Client: My minibinder covers a surface of helices, strand and loops on the bifunctional protein GlmU.

Target: MTVPASGAARPADGAGPVGAPTGRSGDPTAATTPGPAGGGPEVCAVVLAAGEGTRLRPLTERLPKALCPVGNTPLLDRALARLAGLGLTGPARVAVNACYLGDQVVAHVAGRAHLSVEPGDPLGTAGGVANLRNWIAGRGVLVGNADAYLADPAAAPGPDVAALLAGWDGETVRLLGQPADDPAAPGTFDGHRFVGFSLLPWRLVRGLPVAPGDLVRAVWRPAEAAGALTVVPYRGTFYDTGTPADYLAANLHAAGGGNLVDPSATVTGRCREAVVGAGATVRGEVTRSVVWPGAEVAAGEHLTGVVRAAGGLTVPAAPR

Starting binder: MDLEKFFEFLLAYFEKLRKIIKKFKGSKNFKLILESYFEDFLFDFAYFLKDGDFDESFFRFYRR

A model of the two together, with the target as the first chain:
């Protein structure tokens, strides 16, 4: 169904009514049609991977933030694995956008999801979703931030956020959230901070312009004001990985209080609470730090609270 | 089918392609970028054929 004269704009295996209804694609009952896996409206997923990661520079000068590893797994792959745990896989059901260093995102994803390359000025979160509107094709949209770290010791990735989809009516915005320290602070919804995943009804996606914009202002706040936004609690751990300190914290959490060493790494020195990536060589001492793939720690070096990348790049990451 | 709207649709996609070439022409992944571009074009073209129209915000964004 990728390019039929009838049957919808972009669904590979689904149809999306856009514009004028027709007899074949007139699915005004999409809200009454159960989804394939849970008896709800049909949902696709969009992973937002266009961010520049400026606060992680210089780490992100040559690697897009979505590809930065946490626990030796690229953040984007962690997001895709969570979607797979919800039964959302493949280019018919999952899209990834790419802007900053987008050729690397495209190469990393190719074949696993539909790719949306944004070659011009950044579109933001709302513009990125709008740019995919014809691929979304009338479905509800589970939007994931590629740079969100989520983990729940009580539930595998996917099931840990399944409540976001459960019993969804196809009409409301749902945000995955956690209670905020200050429930009245700006940026909260129903006393909660947003933690990486949201669920958008088609009616609020269909009219989004391909223009710079963010989902908070363009979708979430209007839905909240209309009484059409709910927060679904997340019981696990969340880090936004926006700073070196948060990035390190996410890695240390993934390591579970011990070392997490890729089998292809060579460690002849000492590690204590270290995440050591593929092909890395550690001859010195590494404490509460991340050693990226292919990076080296020389004999006599003592690294604490840092991210060490290839080429000798060392970024302080200890919380201040 | 409105041929003037079809031509505007093609102009918008041509301008997107020009930006892709400018930004990515030296990338070892340029072929994959082009494949993504053409896949998006085909999705939007199928929508245009069905509804006889296109997203004017897309056109404005790429024409500057």
């Amino acid at each position: 169904m990728t390019v039929p004269a009838s049957g919808a704009a972009r669904p590979a295996d689904g149809a999306g009514p856009v514009g004028a209804p027709t007899g074949r694609s007139g699915d005004p009952t999409a809200a009454t049609t159960p989804g394939p896996a849970g008896g709800g409206p049909e949902v696709c997923a969009v992973v937002l991977a266009a961010g520049e990661g400026t606060r992680l520079r210089p780490l992100t000068e040559r690697l897009p933030k979505a590809l930065c590893p946490v626990g030796n797994t690229p953040l984007l792959d962690r997001a895709l694995a969570r979607l797979a745990g919800l039964g959302l896989t493949g280019p018919a059901r999952v899209a990834v956008n790419a802007c900053y260093l987008g050729d690397q995102v495209v190469a990393h994803v190719a074949g696993r999801a539909h790719l949306s390359v944004e070659p011009g000025d950044p579109l933001g979160t709302a513009g990125g979703v709008a740019n995919l509107r014809n691929w979304i094709a009338g479905r509800g949209v589970l939007v994931g931030n590629a740079d969100a770290y989520l983990a729940d010791p009580a539930a595998a990735p996917g099931p840990d956020v399944a409540a976001l989809l459960a019993g969804w009516d196809g009409e409301t915005v749902r945000l995955l959230g956690q209670p905020a320290d200050d429930p009245a602070a700006p940026g909260t919804f129903d006393g909660h901070r947003f933690v990486g995943f949201s669920l958008l009804p088609w009616r609020l996606v269909r009219g989004l312009p391909v223009a710079p914009g963010d989902l908070v202002r363009a979708v979430w706040r209007p839905a909240e004001a209309a009484g059409a936004l709910t927060v679904v609690p997340y019981r696990g751990t969340f880090y936004d990985t926006g700073t070196p300190a948060d990035y390190l914290a996410a890695n240390l959490h993934a390591a579970g209080g011990g070392n997490l060493v890729d089998p292809s790494a060579t460690v002849t020195g000492r590690c204590r609470e270290a995440v050591v990536g593929a092909g890395a060589t550690v001859r010195g001492e590494v404490t509460r730090s991340v050693v990226w793939p292919g990076a080296e720690v020389a004999a006599g070096e003592h690294l604490t609270g840092v991210v060490r990348a290839a080429g000798g790049l060392t970024v302080p990451a200890a919380p201040r | 089918m409105d041929l003037e709207k079809f031509f505007e649709f093609l102009l918008a996609y041509f301008e997107k392609l020009r930006k892709i070439i400018k930004k990515f022409k030296g990338s070892k992944n340029f072929k994959l970028i082009l494949e993504s571009y053409f896949e998006d074009f085909l999705f939007d073209f199928a929508y245009f054929l069905k509804d006889g129209d296109f997203d004017e915000s897309f056109f404005r964004f790429y024409r500057r």

Consultant: All structures and outcomes here are computed predictions, untested by experiment. Each variant is compared with the template, the best design so far. Mutated positions are the binder's; the residues they touch are the target's.

Client: Take K to L at position 16, K to R at 19, L to G at 32 and Y to A at 47. Both lysines touch P119, L32 meets A107 and A110, and Y47 meets N134. Does association weaken or strengthen?

Consultant: It is predicted to weaken greatly. G32 only grazes V106, while the others keep their partners. Glycine probably sacrifices packing and helix stability.

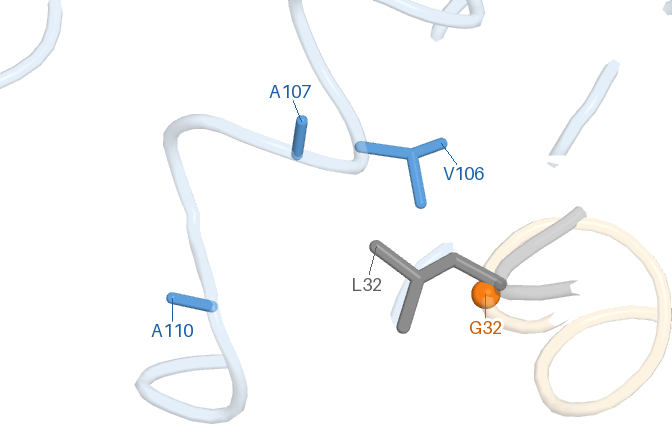
L to G at 32 (old gray, new orange), with target V106, A107 and A110 (blue). Only one of the repeated predictions is pictured each time, with dashes for its possible hydrogen bonds; the text counts only contacts that most of the models share.

Client: Before I order I to E at 20, E to Q at 39, F to L at 43 and Y to R at 47, do they hurt? I20 touches P119, E39 grazes H114, F43 meets P11, H114 and W135, and Y47 meets N134.

Consultant: Yes, predicted binding suffers badly. No reliable pose emerges, so lost hydrophobic packing is only a guess.

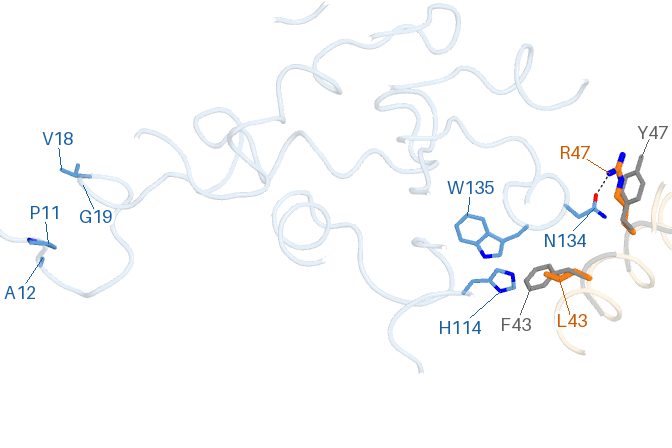
F to L at 43 and Y to R at 47, with target H114, N134 and W135.

Client: K to Y at 16, by P119, and L to H at 32, by A107 and A110: stronger or weaker?

Consultant: Much weaker, as modelled. Y16 adds a hydrogen bond to V117's backbone, but H32 loses A110. That alanine patch may prefer leucine's nonpolar bulk.

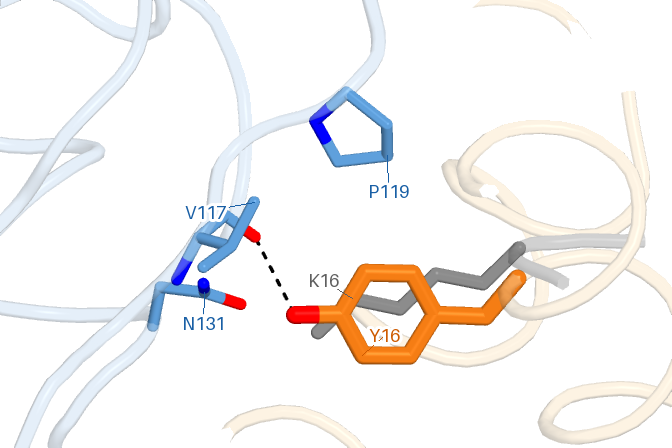
K to Y at 16, with target V117 and P119.

Client: What would you expect from D to Q at 40 and F to Y at 43? D40 hydrogen-bonds to H114; F43 touches P11, H114 and W135.

Consultant: Probably stronger binding, so this becomes the template. Q40 keeps the bond and also rests against H114; Y43 trades P11 for N134. Longer reach and a polar-tipped ring may both help.

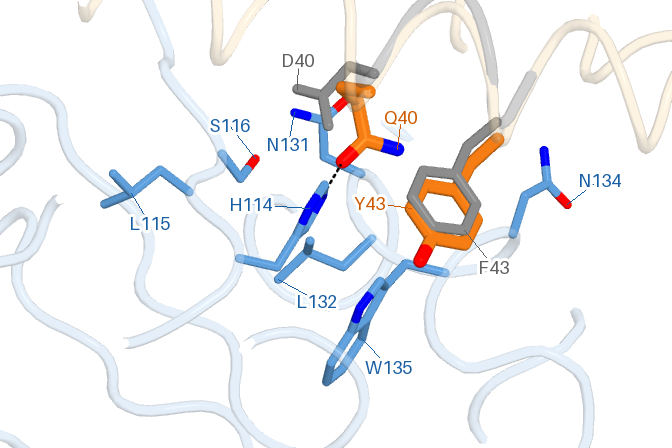
D to Q at 40 and F to Y at 43, with target H114, N134 and W135.

Client: Do D to N at 44 and Y to H at 47, both contacting N134, weaken or strengthen association?

Consultant: They weaken it sharply in the prediction. Both still contact N134, though binder Y43 no longer does. Losing the negative charge may matter.

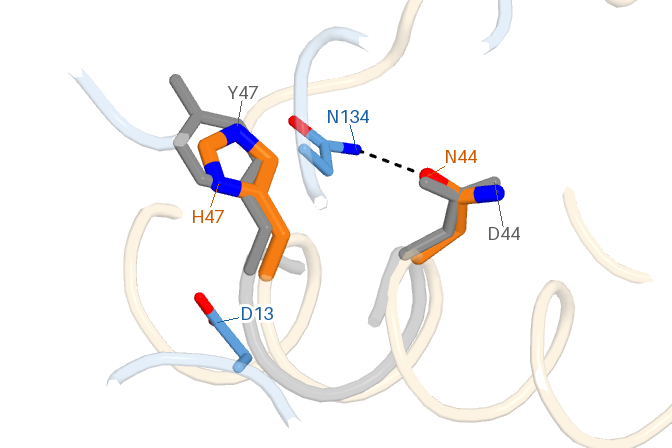
D to N at 44 and Y to H at 47, with target N134.

Client: Would D to I at 44, D to S at 55, F to H at 61 and R to Q at 64 hurt? D44 bonds to N134, D55 pairs with R133, F61 contacts D121, L123, V210 and P212, and R64 grazes D121.

Consultant: Yes, computed binding suffers severely. The binder's placement becomes uncertain, perhaps because a salt bridge and nonpolar packing go together.

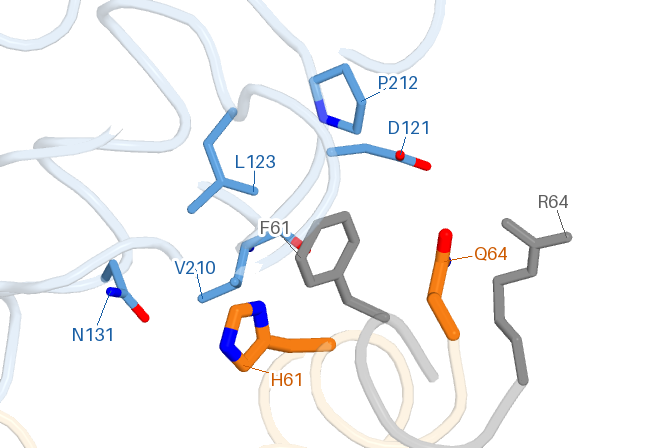
F to H at 61 and R to Q at 64, overlaid on the earlier pose, with target D121, L123 and V210.

Client: Q to Y at 40, by H114, and F to N at 61, in that L123 pocket: stronger or weaker?

Consultant: Far weaker, by prediction. The binder shifts, Y40 hydrogen-bonds to N131, and N61 retains only V210. The new bonds apparently cannot replace phenylalanine's packing.

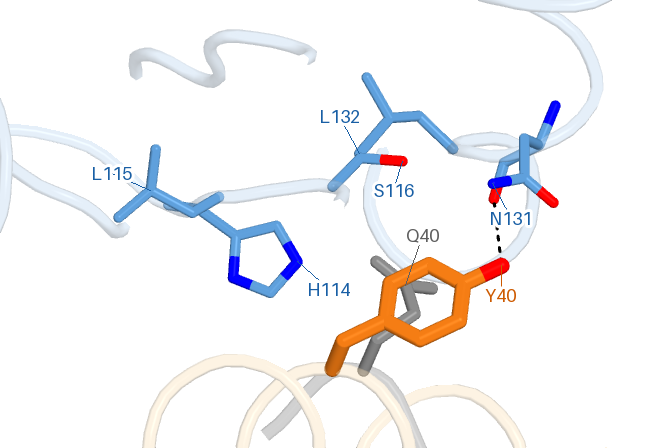
Q to Y at 40, with target H114, S116 and N131.

Client: What should E to K at 8, F to Y at 24, S to A at 36 and Y to H at 47 do? E8 has no steady partner, F24 touches G102, D103 and V117, S36 skims V106, L115 and V117, and Y47 meets N134.

Consultant: Binding is expected to strengthen, and all four mutations join the template. Y24 hydrogen-bonds to the backbones of C99 and G102, while the others gain no contacts. Its hydroxyl is the likeliest contributor, though no variant isolates it.

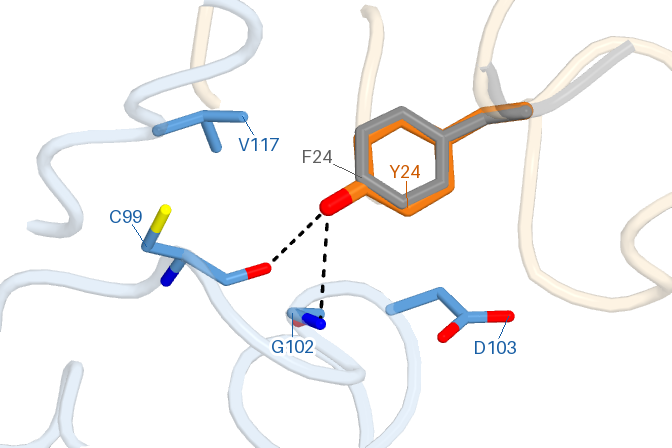
F to Y at 24, old binder overlaid on the new pose, with target C99 and G102.

Client: Consider I to W at 20, E to I at 39, D to V at 55 and Y to W at 62. I20 touches V117 and P119, E39 grazes H114, D55 pairs with R133, and Y62 meets P119. Does association weaken or strengthen?

Consultant: Modelled association weakens greatly. The binder moves; W20 keeps its partners, but V55 and W62 disengage. Extra bulk and the lost salt bridge are plausible causes.

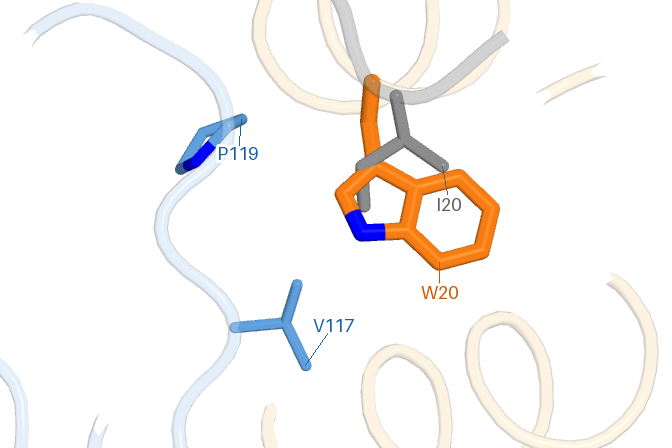
I to W at 20, with target V117 and P119.

Client: Before I order K to R at 19, A to V at 36, Q to E at 40 and Y to R at 62, do they hurt? K19 and Y62 touch P119, A36 skims L115 and V117, and Q40 bonds to H114.

Consultant: Yes, predicted binding suffers. In a shifted pose, V36 packs closer, E40 switches to S116 and V117, and R62 loses P119. The losses seemingly outweigh the gains.

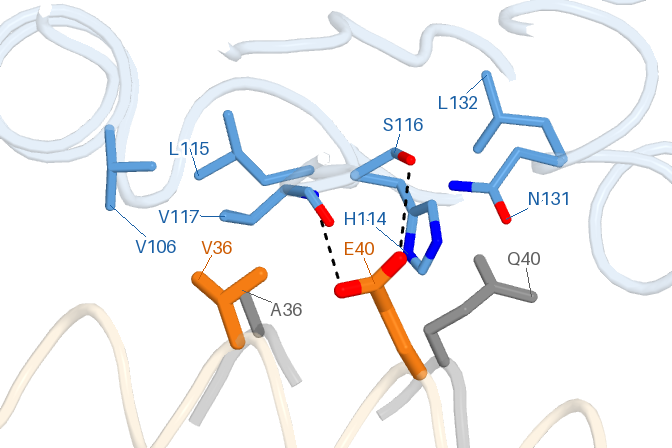
Q to E at 40 and A to V at 36, with target H114 through V117.

Client: Now N to D at 29, K to F at 31, D to S at 55 and F to Q at 58. N29 touches A107, K31 nothing steadily, D55 R133, and F58 V210. Stronger or weaker?

Consultant: Much weaker, as computed. D29 sits near D103, probably repelling it, S55 loses the salt bridge, and Q58 only brushes the target.

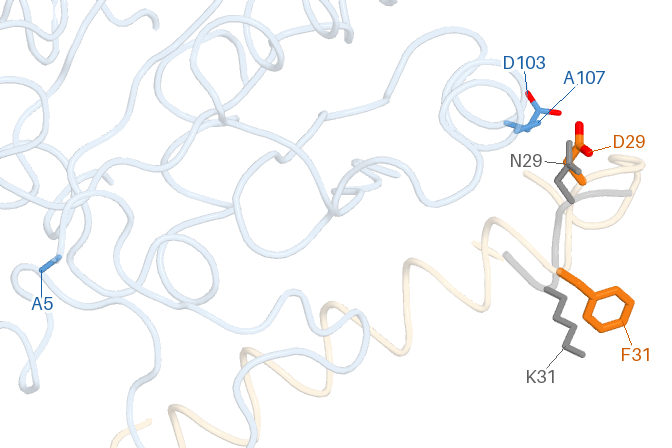
N to D at 29 and K to F at 31, with target D103 and A107.

Client: What would you expect from A to S at 36, E to S at 39, H to D at 47 and F to Q at 61? A36 skims L115 and V117, E39 grazes H114, H47 meets N134, and F61 fills its pocket.

Consultant: I would expect weaker binding. S39 hydrogen-bonds to H114 and Q61 to D121's backbone, but the vanished pocket packing likely matters more.

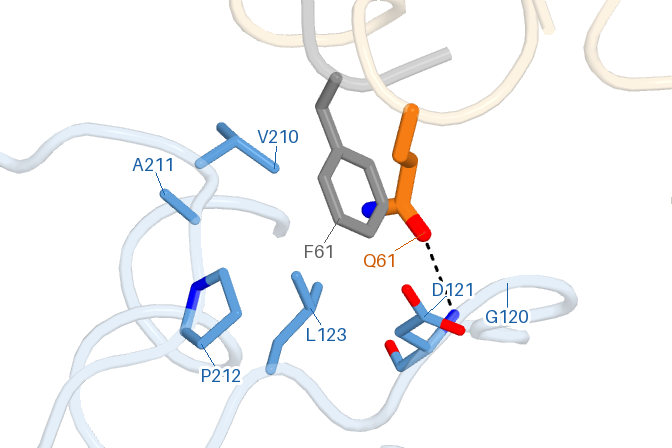
F to Q at 61, with target D121, L123, V210 and P212.

Client: Take S to K at 27, Y to L at 43, F to V at 61 and Y to E at 62. S27 bonds to D103, Y43 touches H114, N134 and W135, F61 its pocket, and Y62 P119. Does association weaken or strengthen?

Consultant: It is predicted to weaken sharply. The binder shifts, K27 loses the bond, L43 loses H114, and V61 and E62 disengage. The aromatic rings probably supplied needed reach.

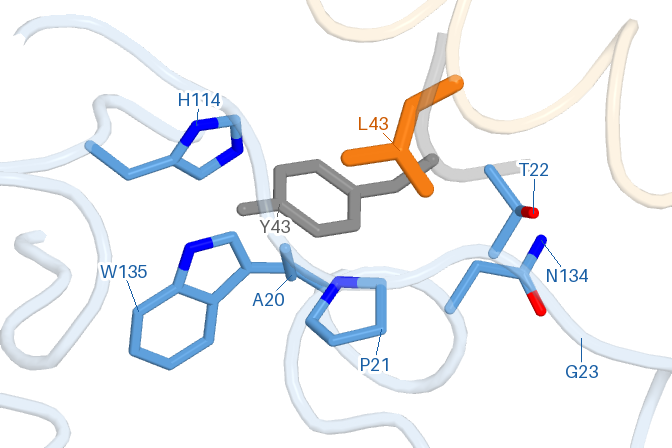
Y to L at 43, with target H114, N134 and W135.

Client: Would E to N at 39, which grazes H114, and D to N at 44, which bonds to N134, hurt?

Consultant: Yes, modelled binding suffers. Both keep their partners, but binder Q40 leaves H114 for L115 and S116, which may contribute.

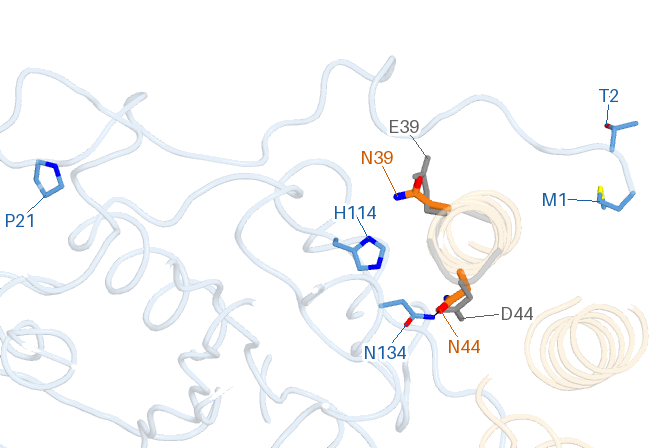
E to N at 39 and D to N at 44, with target H114 and N134.

Client: Consider Y to P at 24, L to V at 32, D to N at 44 and F to V at 61. Y24 bonds to C99 and G102, L32 covers A107 and A110, D44 bonds to N134, and F61 fills its pocket. Stronger or weaker?

Consultant: Far weaker in the prediction, with no dependable pose. Proline may disrupt the first helix, and the valines may be too short.

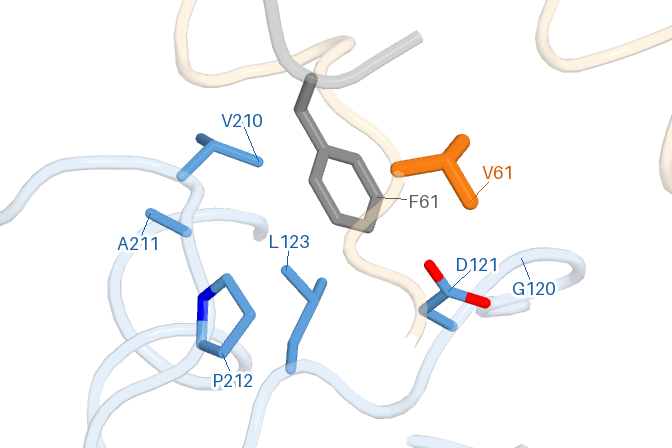
F to V at 61, overlaid on the earlier pose, with target L123, V210 and P212.

Client: What should K to R at 19, on P119, and D to N at 44, bonded to N134, do?

Consultant: Binding is expected to weaken. Both contacts survive, but the binder shifts and its Q40 loses H114. The local contacts don't explain why.

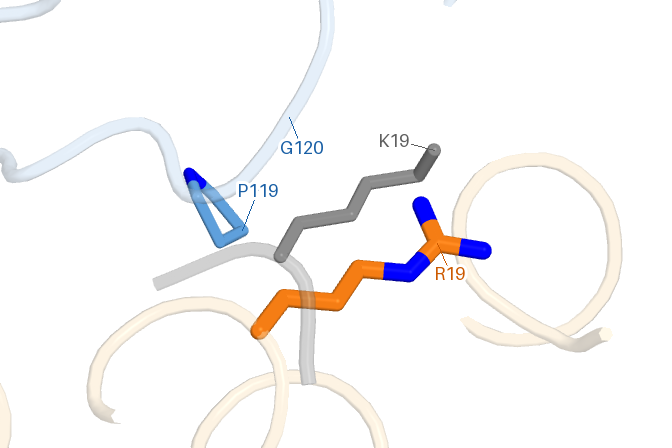
K to R at 19, with target P119 and G120.

Client: Which design comes out best?

Consultant: The template carrying K8, Y24, A36, Q40, Y43 and H47, predicted to bind far better than the start, with a confidently modelled interface: MDLEKFFKFLLAYFEKLRKIIKKYKGSKNFKLILEAYFEQFLYDFAHFLKDGDFDESFFRFYRR

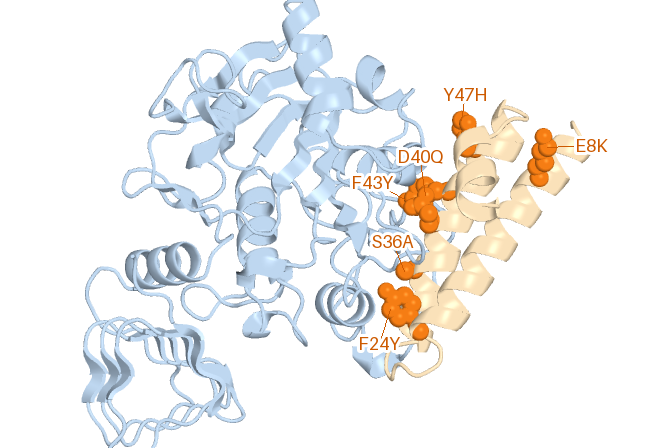
The final complex, target pale blue and binder pale orange, with mutated side chains as orange spheres.

Client: What does this target want?

Consultant: The predictions favor nonpolar packing: binder L32 on target A107 and A110, I20 and Y62 on target P119, F58 on target V210, and F61 among target L123, V210 and P212. They also favor binder Y24 bonding to the target backbone, Q40 and Y43 around target H114, and aspartates at 44 and 55 facing target N134 and R133.

They disfavor small or polar residues at 61, asparagine at 44, an acid beside target D103, and trading packing for hydrogen bonds. Since mutations always come in groups here, each preference remains an inference.